Designing a minibinder against a DUF3577 domain-containing protein

The binder covers a face built mostly of beta strands, where charged side chains lie among aromatic and small nonpolar ones. The target is a DUF3577 domain-containing protein from Burkholderiales, and the sequence used may be just one domain of it.

Target sequence: MNQAQQSQAQAFDLIIEGVGYLNRVRTVTPKKGPAYMACTINALMGRADAVEHVSIDCIVVGTIAKQAVRQLTEDVEAKRKVFIGFRAGDPKPDFYEFPDRETGEPKKGSGLKARLLQLTLAKVNGIKVDIPLVPRNSQPESAAGHAGHNDDGGVGSACGDESSRQREPAHA

The binder has 72 residues and meets this face mainly through two helices.

Starting sequence: GQYEYYYDPDYQRLKGEVPSLFGQMFATEAAIARRGSGALRRRLARLQAEYDRKFDELFDRFLDPWFAAELQ

All structures and binding effects here come from computation, not experiment. Each round edits the parent, meaning the best design so far.

Round 1 puts asparagine in place of Tyr6, a binder loop residue that grazes the target's Asp94. Predicted affinity rises, and the variant becomes the parent. Asn6 has no steady partner on the target, so the contacts do not explain the gain.

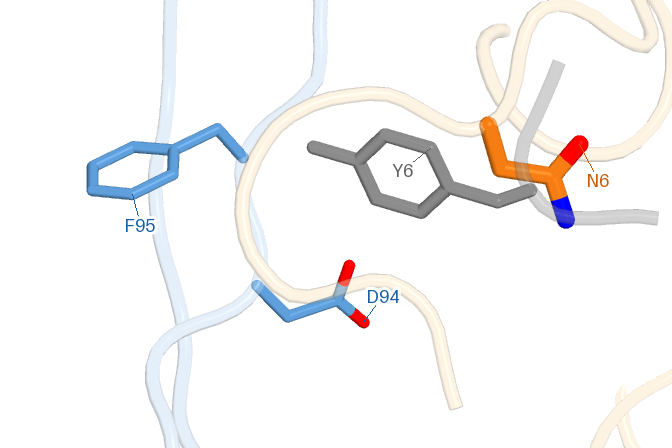
Asparagine (orange) in place of Tyr6 (gray), with target Asp94 and Phe95 (blue). In every panel, a dashed line is a polar contact in that particular model; the text goes by what most predictions agree on, which may be fewer bonds.

Round 2 tries tyrosine in place of Gln48, which sits in the second helix and rests against the target's Lys79. The variant is predicted to bind worse and is dropped. Its position on the target is uncertain, though one possibility is that the bulky ring fits poorly beside the lysine.

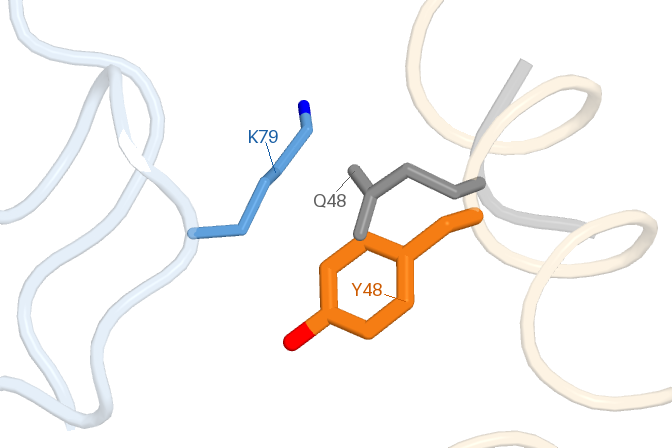
Tyrosine in place of Gln48, with target Lys79.

In round 3, histidine goes in place of Asp64, a second-helix residue hydrogen-bonded to the target's Tyr36. The edit is predicted to be helpful and is kept. His64 retains the hydrogen bond and also lies against the tyrosine, which suggests that a polar ring suits this aromatic neighbor better than a small acid does.

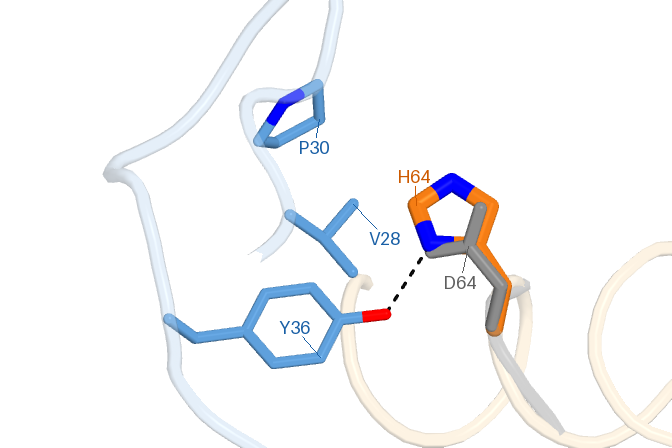
Histidine in place of Asp64, with target Val28, Pro30 and Tyr36.

Round 4 puts aspartate in place of Glu4, a loop residue with no lasting target contact. Predicted affinity is about the same, and the parent stays. Asp4 finds no steady partner either, as might be expected of a conservative swap outside the contact area.

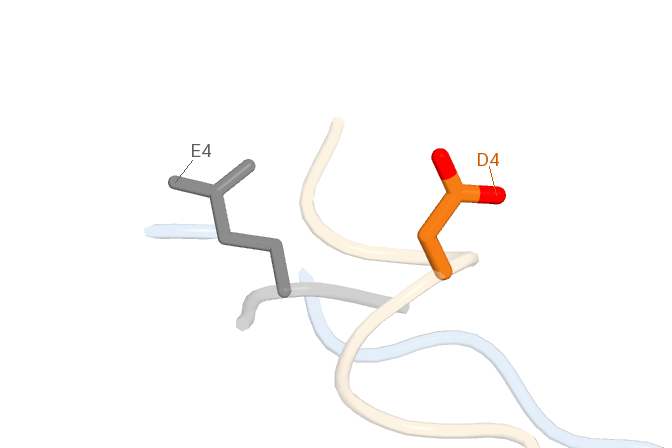
Aspartate in place of Glu4, with the old binder overlaid on the new pose and no target residue near enough to draw.

Round 5 tests glutamate in place of Asp52, which forms salt bridges from the second helix to the target's Arg24 and Lys79. Predicted affinity falls sharply, and the edit is discarded. No reliable bound structure emerges. Since the charge is unchanged, the likely problem is the extra methylene, which may carry the carboxylate out of register with its partners.

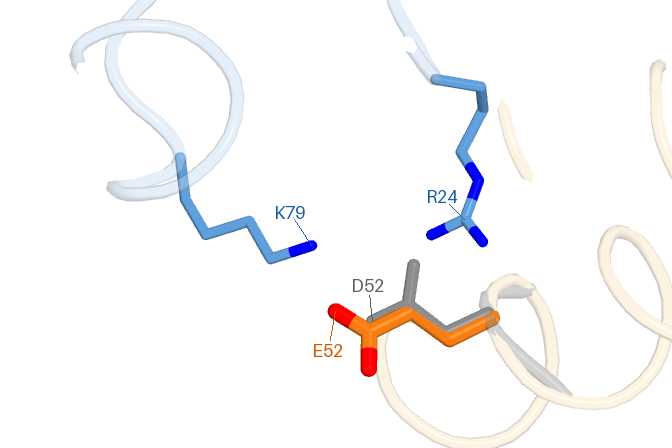
Glutamate in place of Asp52, overlaid on the parent's pose, with target Arg24 and Lys79.

One helical turn along, round 6 puts glutamate in place of Asp56, the salt-bridge partner of the target's Arg24 and Arg26. This variant is predicted to bind far worse, so the parent stands. It cannot be placed with confidence, but here too the arginines seem to need an acid of a particular reach.

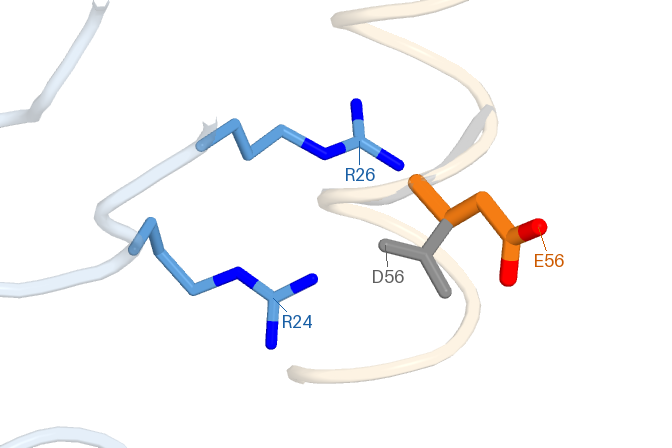
Glutamate in place of Asp56, overlaid on the parent's pose, with target Arg24 and Arg26.

Round 7 tries glutamine in place of Leu63, a second-helix residue lying against the target's Asp57. The edit is predicted to be very harmful and is dropped. The modelled complex is too uncertain to give new contacts. Although its target neighbor is charged, the leucine probably belongs to a nonpolar stripe with the binder's Phe59 and Phe67, which an amide would interrupt.

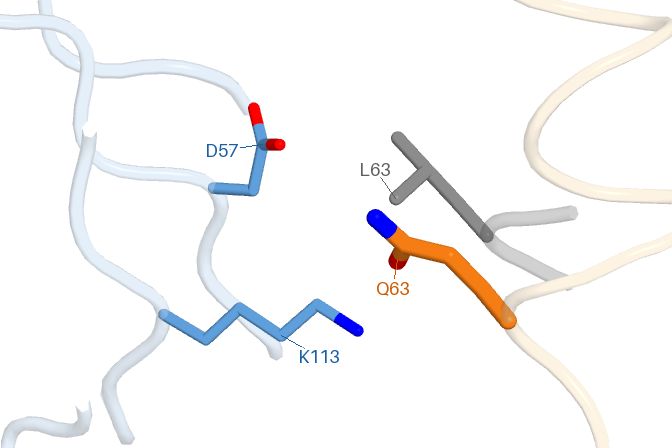
Glutamine in place of Leu63, with target Asp57 and Lys113.

In round 8, tyrosine goes in place of Trp66, which leans from the second helix onto the target's Lys113. The variant is predicted to bind better and becomes the parent. Tyr66 keeps that contact, while binder Tyr11 gains a hydrogen bond to the same lysine and binder Lys15 settles against target Asp94. The smaller ring may let the first helix sit more snugly.

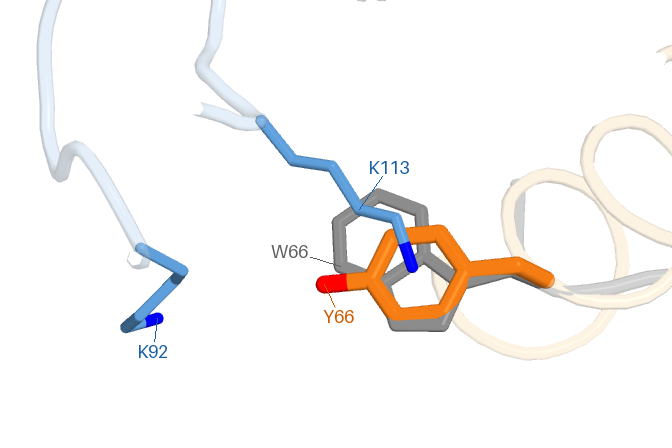
Tyrosine in place of Trp66, with target Lys92 and Lys113.

Round 9 combines methionine in place of Tyr5, valine in place of Lys15, aspartate in place of Gln48 and glutamine in place of Glu70. In the parent, Tyr5 touches target Phe95, Gln48 touches target Lys79, and Glu70 has no steady partner. Lys15, in the first helix, forms salt bridges with target Asp57 and Asp94 and lies against Tyr96 beside them. Predicted affinity falls steeply, and nothing is kept. There is no dependable structure to inspect. Losing the lysine's charge is a plausible cause, but the edits cannot be separated.

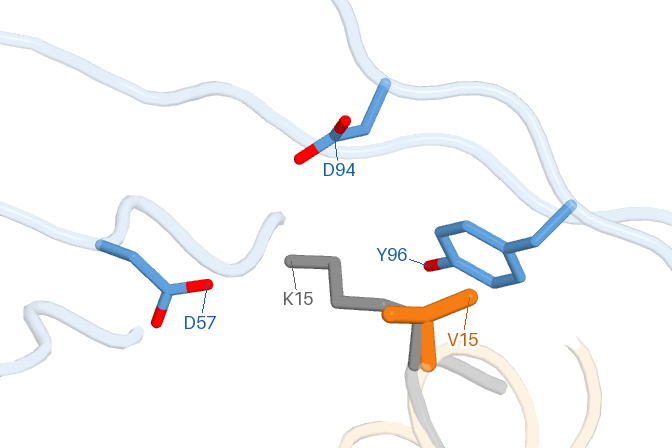
Valine in place of Lys15, overlaid on the parent's pose, with target Asp57, Asp94 and Tyr96.

Round 10 brings glycine in place of Glu17, arginine in place of Glu29, leucine in place of Phe67 and glutamine in place of Glu70. On the first helix, Glu17 brushes target Phe98 and Glu29 forms a salt bridge with target Lys81. On the second, Phe67 covers target Tyr36, Ala38, Asp57, Cys58 and Ile59, while Glu70 has no regular contact. The set is predicted to be very harmful and is rejected. No clear binding mode remains. A helix loosened by glycine, a reversed charge or the loss of a well-seated ring could each contribute.

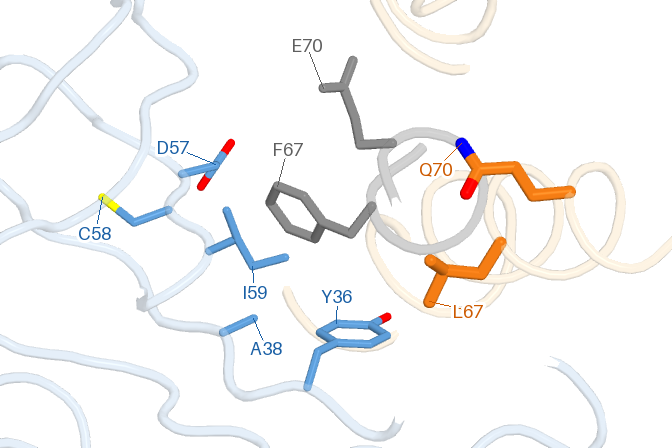
Leucine in place of Phe67 and glutamine in place of Glu70, overlaid on the parent's pose, with target Tyr36, Ala38, Asp57, Cys58 and Ile59.

Round 11 puts glutamate in place of Gln48, the neighbor of the target's Lys79. The edit is predicted to be harmless but no help, and the parent stays. Glu48 rests on the lysine as glutamine does, without forming a salt bridge, which may be why the added charge brings nothing.

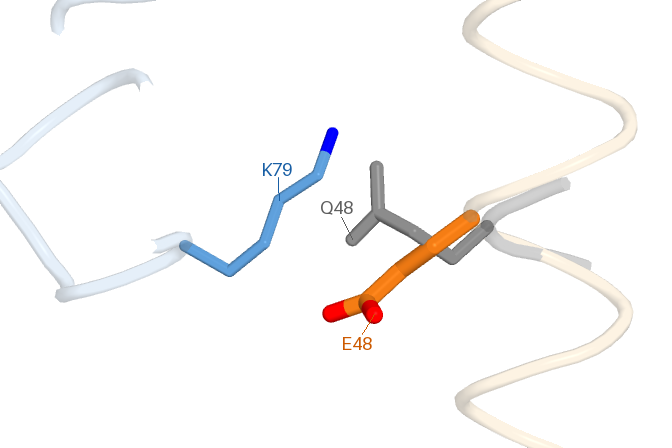
Glutamate in place of Gln48, with target Lys79.

Round 12 joins histidine in place of Lys15, glycine in place of Glu29, methionine in place of Tyr51 and histidine in place of Glu70. Lys15 pairs with target Asp57 and Asp94, Glu29 pairs with target Lys81, Tyr51 lies on target Arg24, and Glu70 lacks a steady contact. The variant is predicted to bind much worse and is set aside. Its placement is unresolved. Removing salt bridges at separate sites is probably costly, though no single edit can be blamed.

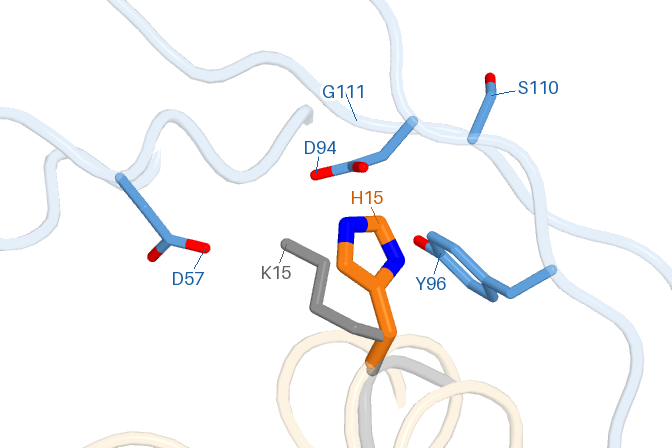
Histidine in place of Lys15, overlaid on the parent's pose, with target Asp57, Asp94 and Tyr96.

Round 13 combines aspartate in place of Glu4, glutamine in place of Pro19, leucine in place of Phe26 and arginine in place of Ala68. Glu4 has no steady partner, and Ala68 grazes target Tyr36. In the first helix, Pro19 sits on target Ser55 and Phe26 on target Tyr21 and His53. Predicted affinity rises, and all four edits pass into the parent.

Asp4 now forms a salt bridge with target Lys113, Gln19 lies on target Tyr96, Leu26 touches target His53, and Arg68 makes no lasting contact. In the binder's loop, Tyr5 comes against target Lys113, and Asn6 hydrogen-bonds to the target backbone at Pro93 and Phe95. Some contacts lapse, including those of binder Lys15 packed against target Asp94 and binder Phe22 against target Tyr21. Removing a helical proline may help the loop reseat, but the credit belongs to the set, especially as Asp4 alone makes no difference in round 4.

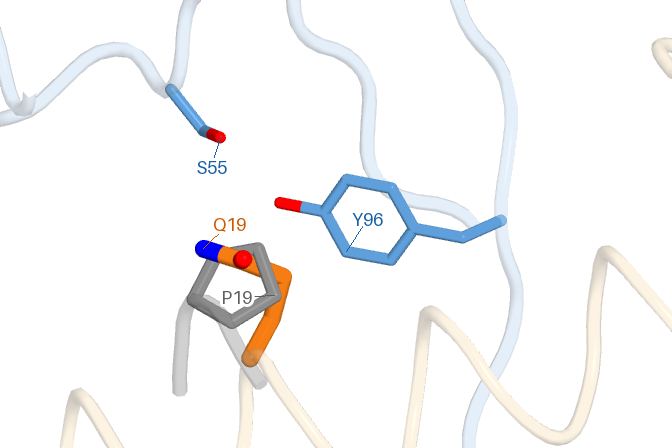
Glutamine in place of Pro19, with target Ser55 and Tyr96.

Round 14 tries tryptophan in place of Lys15, which now hydrogen-bonds to target Ser55 as well as bridging target Asp57 and Asp94 and touching target Tyr96. Predicted affinity falls a long way, and the lysine stays. The variant has no trustworthy pose. A large neutral ring cannot replace the salt bridges and may crowd the site, so this lone edit supports the suspicion that losing Lys15 matters in rounds 9 and 12.

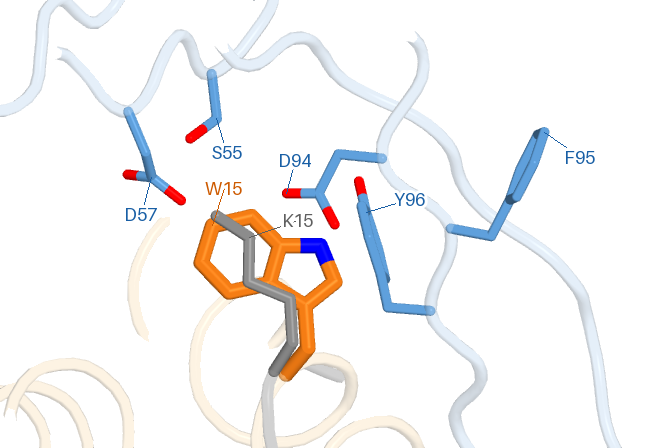
Tryptophan in place of Lys15, overlaid on the parent's pose, with target Ser55, Asp57, Asp94 and Tyr96.

In round 15, asparagine goes in place of Gln19, which rests on the target's Tyr96. The edit is predicted to be harmful and is not kept. Asn19 still touches the tyrosine and adds a hydrogen bond to it, and binder Gln12 gains one to the backbone of target Glu97. However, binder Asn6 loses its hold on target Pro93 and Phe95. The shorter side chain may shift the binder at the loop's expense.

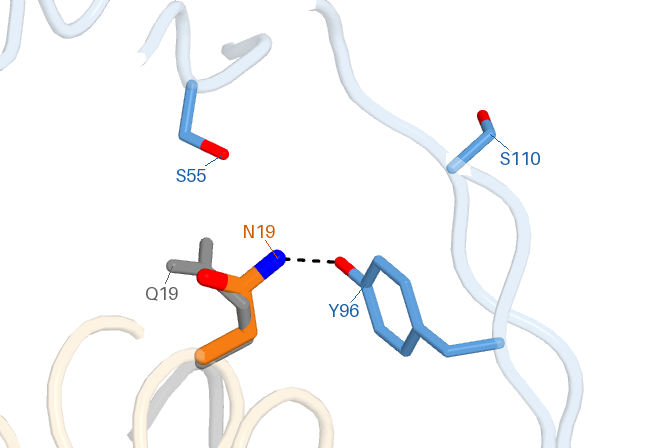
Asparagine in place of Gln19, with target Ser55, Tyr96 and Ser110.

Round 16 puts tyrosine in place of Asn6, which bonds to the backbone of target Pro93 and Phe95 and nestles against the latter. The variant is predicted to bind worse, leaving the parent unchanged. Tyr6 only skims target Lys92, Pro93, Phe95 and Lys113. This agrees with round 1 and suggests that a small amide fits against the strand where a large ring cannot.

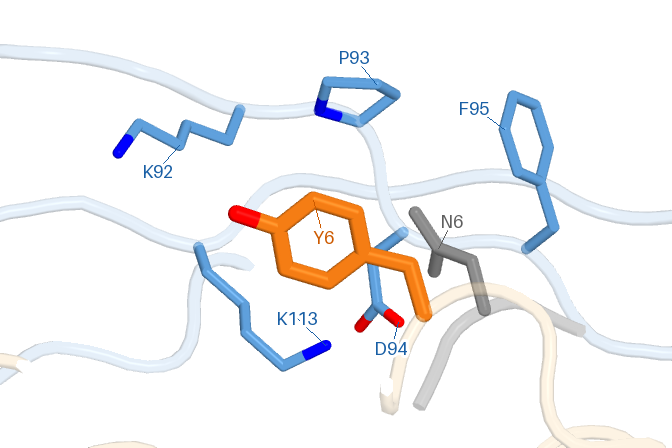
Tyrosine in place of Asn6, with target Lys92, Pro93, Asp94, Phe95 and Lys113.

Round 17 tests glutamate in place of Gln72, the binder's C-terminal residue, which has no steady target contact. Predicted affinity hardly moves, and the parent is retained. Glu72 is just as unengaged, so its charge probably matters little.

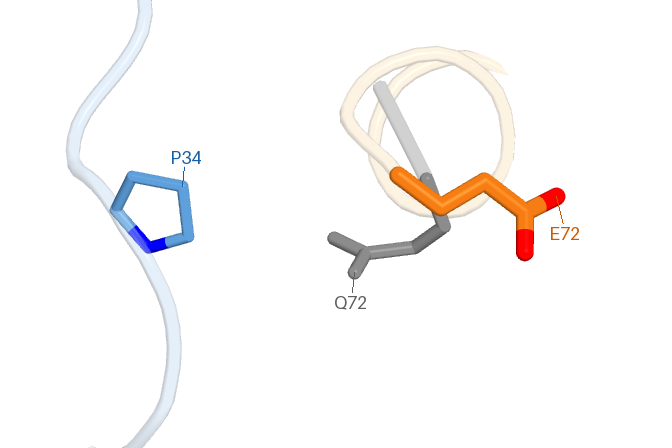
Glutamate in place of Gln72, with target Pro34.

The best design overall is the one from round 13, carrying Asp4, Asn6, Gln19, Leu26, His64, Tyr66 and Arg68. It is predicted to bind far better than the starting design, and its interface is modelled with confidence.

Final sequence: GQYDYNYDPDYQRLKGEVQSLFGQMLATEAAIARRGSGALRRRLARLQAEYDRKFDELFDRFLHPYFRAELQ

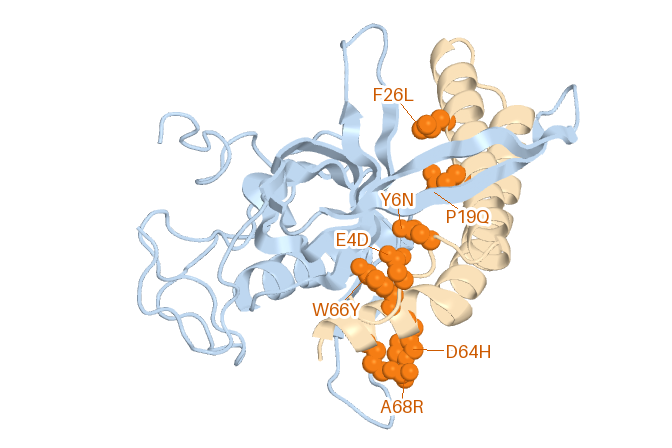
The final complex, with the target pale blue, the binder pale orange and the side chains that differ from the start as orange spheres.

Against this target, the predictions favor charges matched in both sign and reach. Binder positions 52 and 56 want short aspartates facing the basic patch of target Arg24, Arg26 and Lys79, and position 15 wants a lysine reaching target Asp57 and Asp94. Along the second helix, they favor leucine at 63, a hydrogen-bonding ring at 64 against target Tyr36, and tyrosine over tryptophan at 66. Binder Phe59 and Phe67 cover the patch around target Tyr36 and Ala38, though neither is tested alone. Near target Phe95 and Tyr96, amides of the proper length are preferred: asparagine at binder position 6 and glutamine at 19.

The predictions argue against lengthening binder Asp52 or Asp56, replacing Lys15, putting an amide at 63, or placing tyrosine at 6 or 48. Extra negative charge at 48 or 72 is tolerated but brings no predicted gain.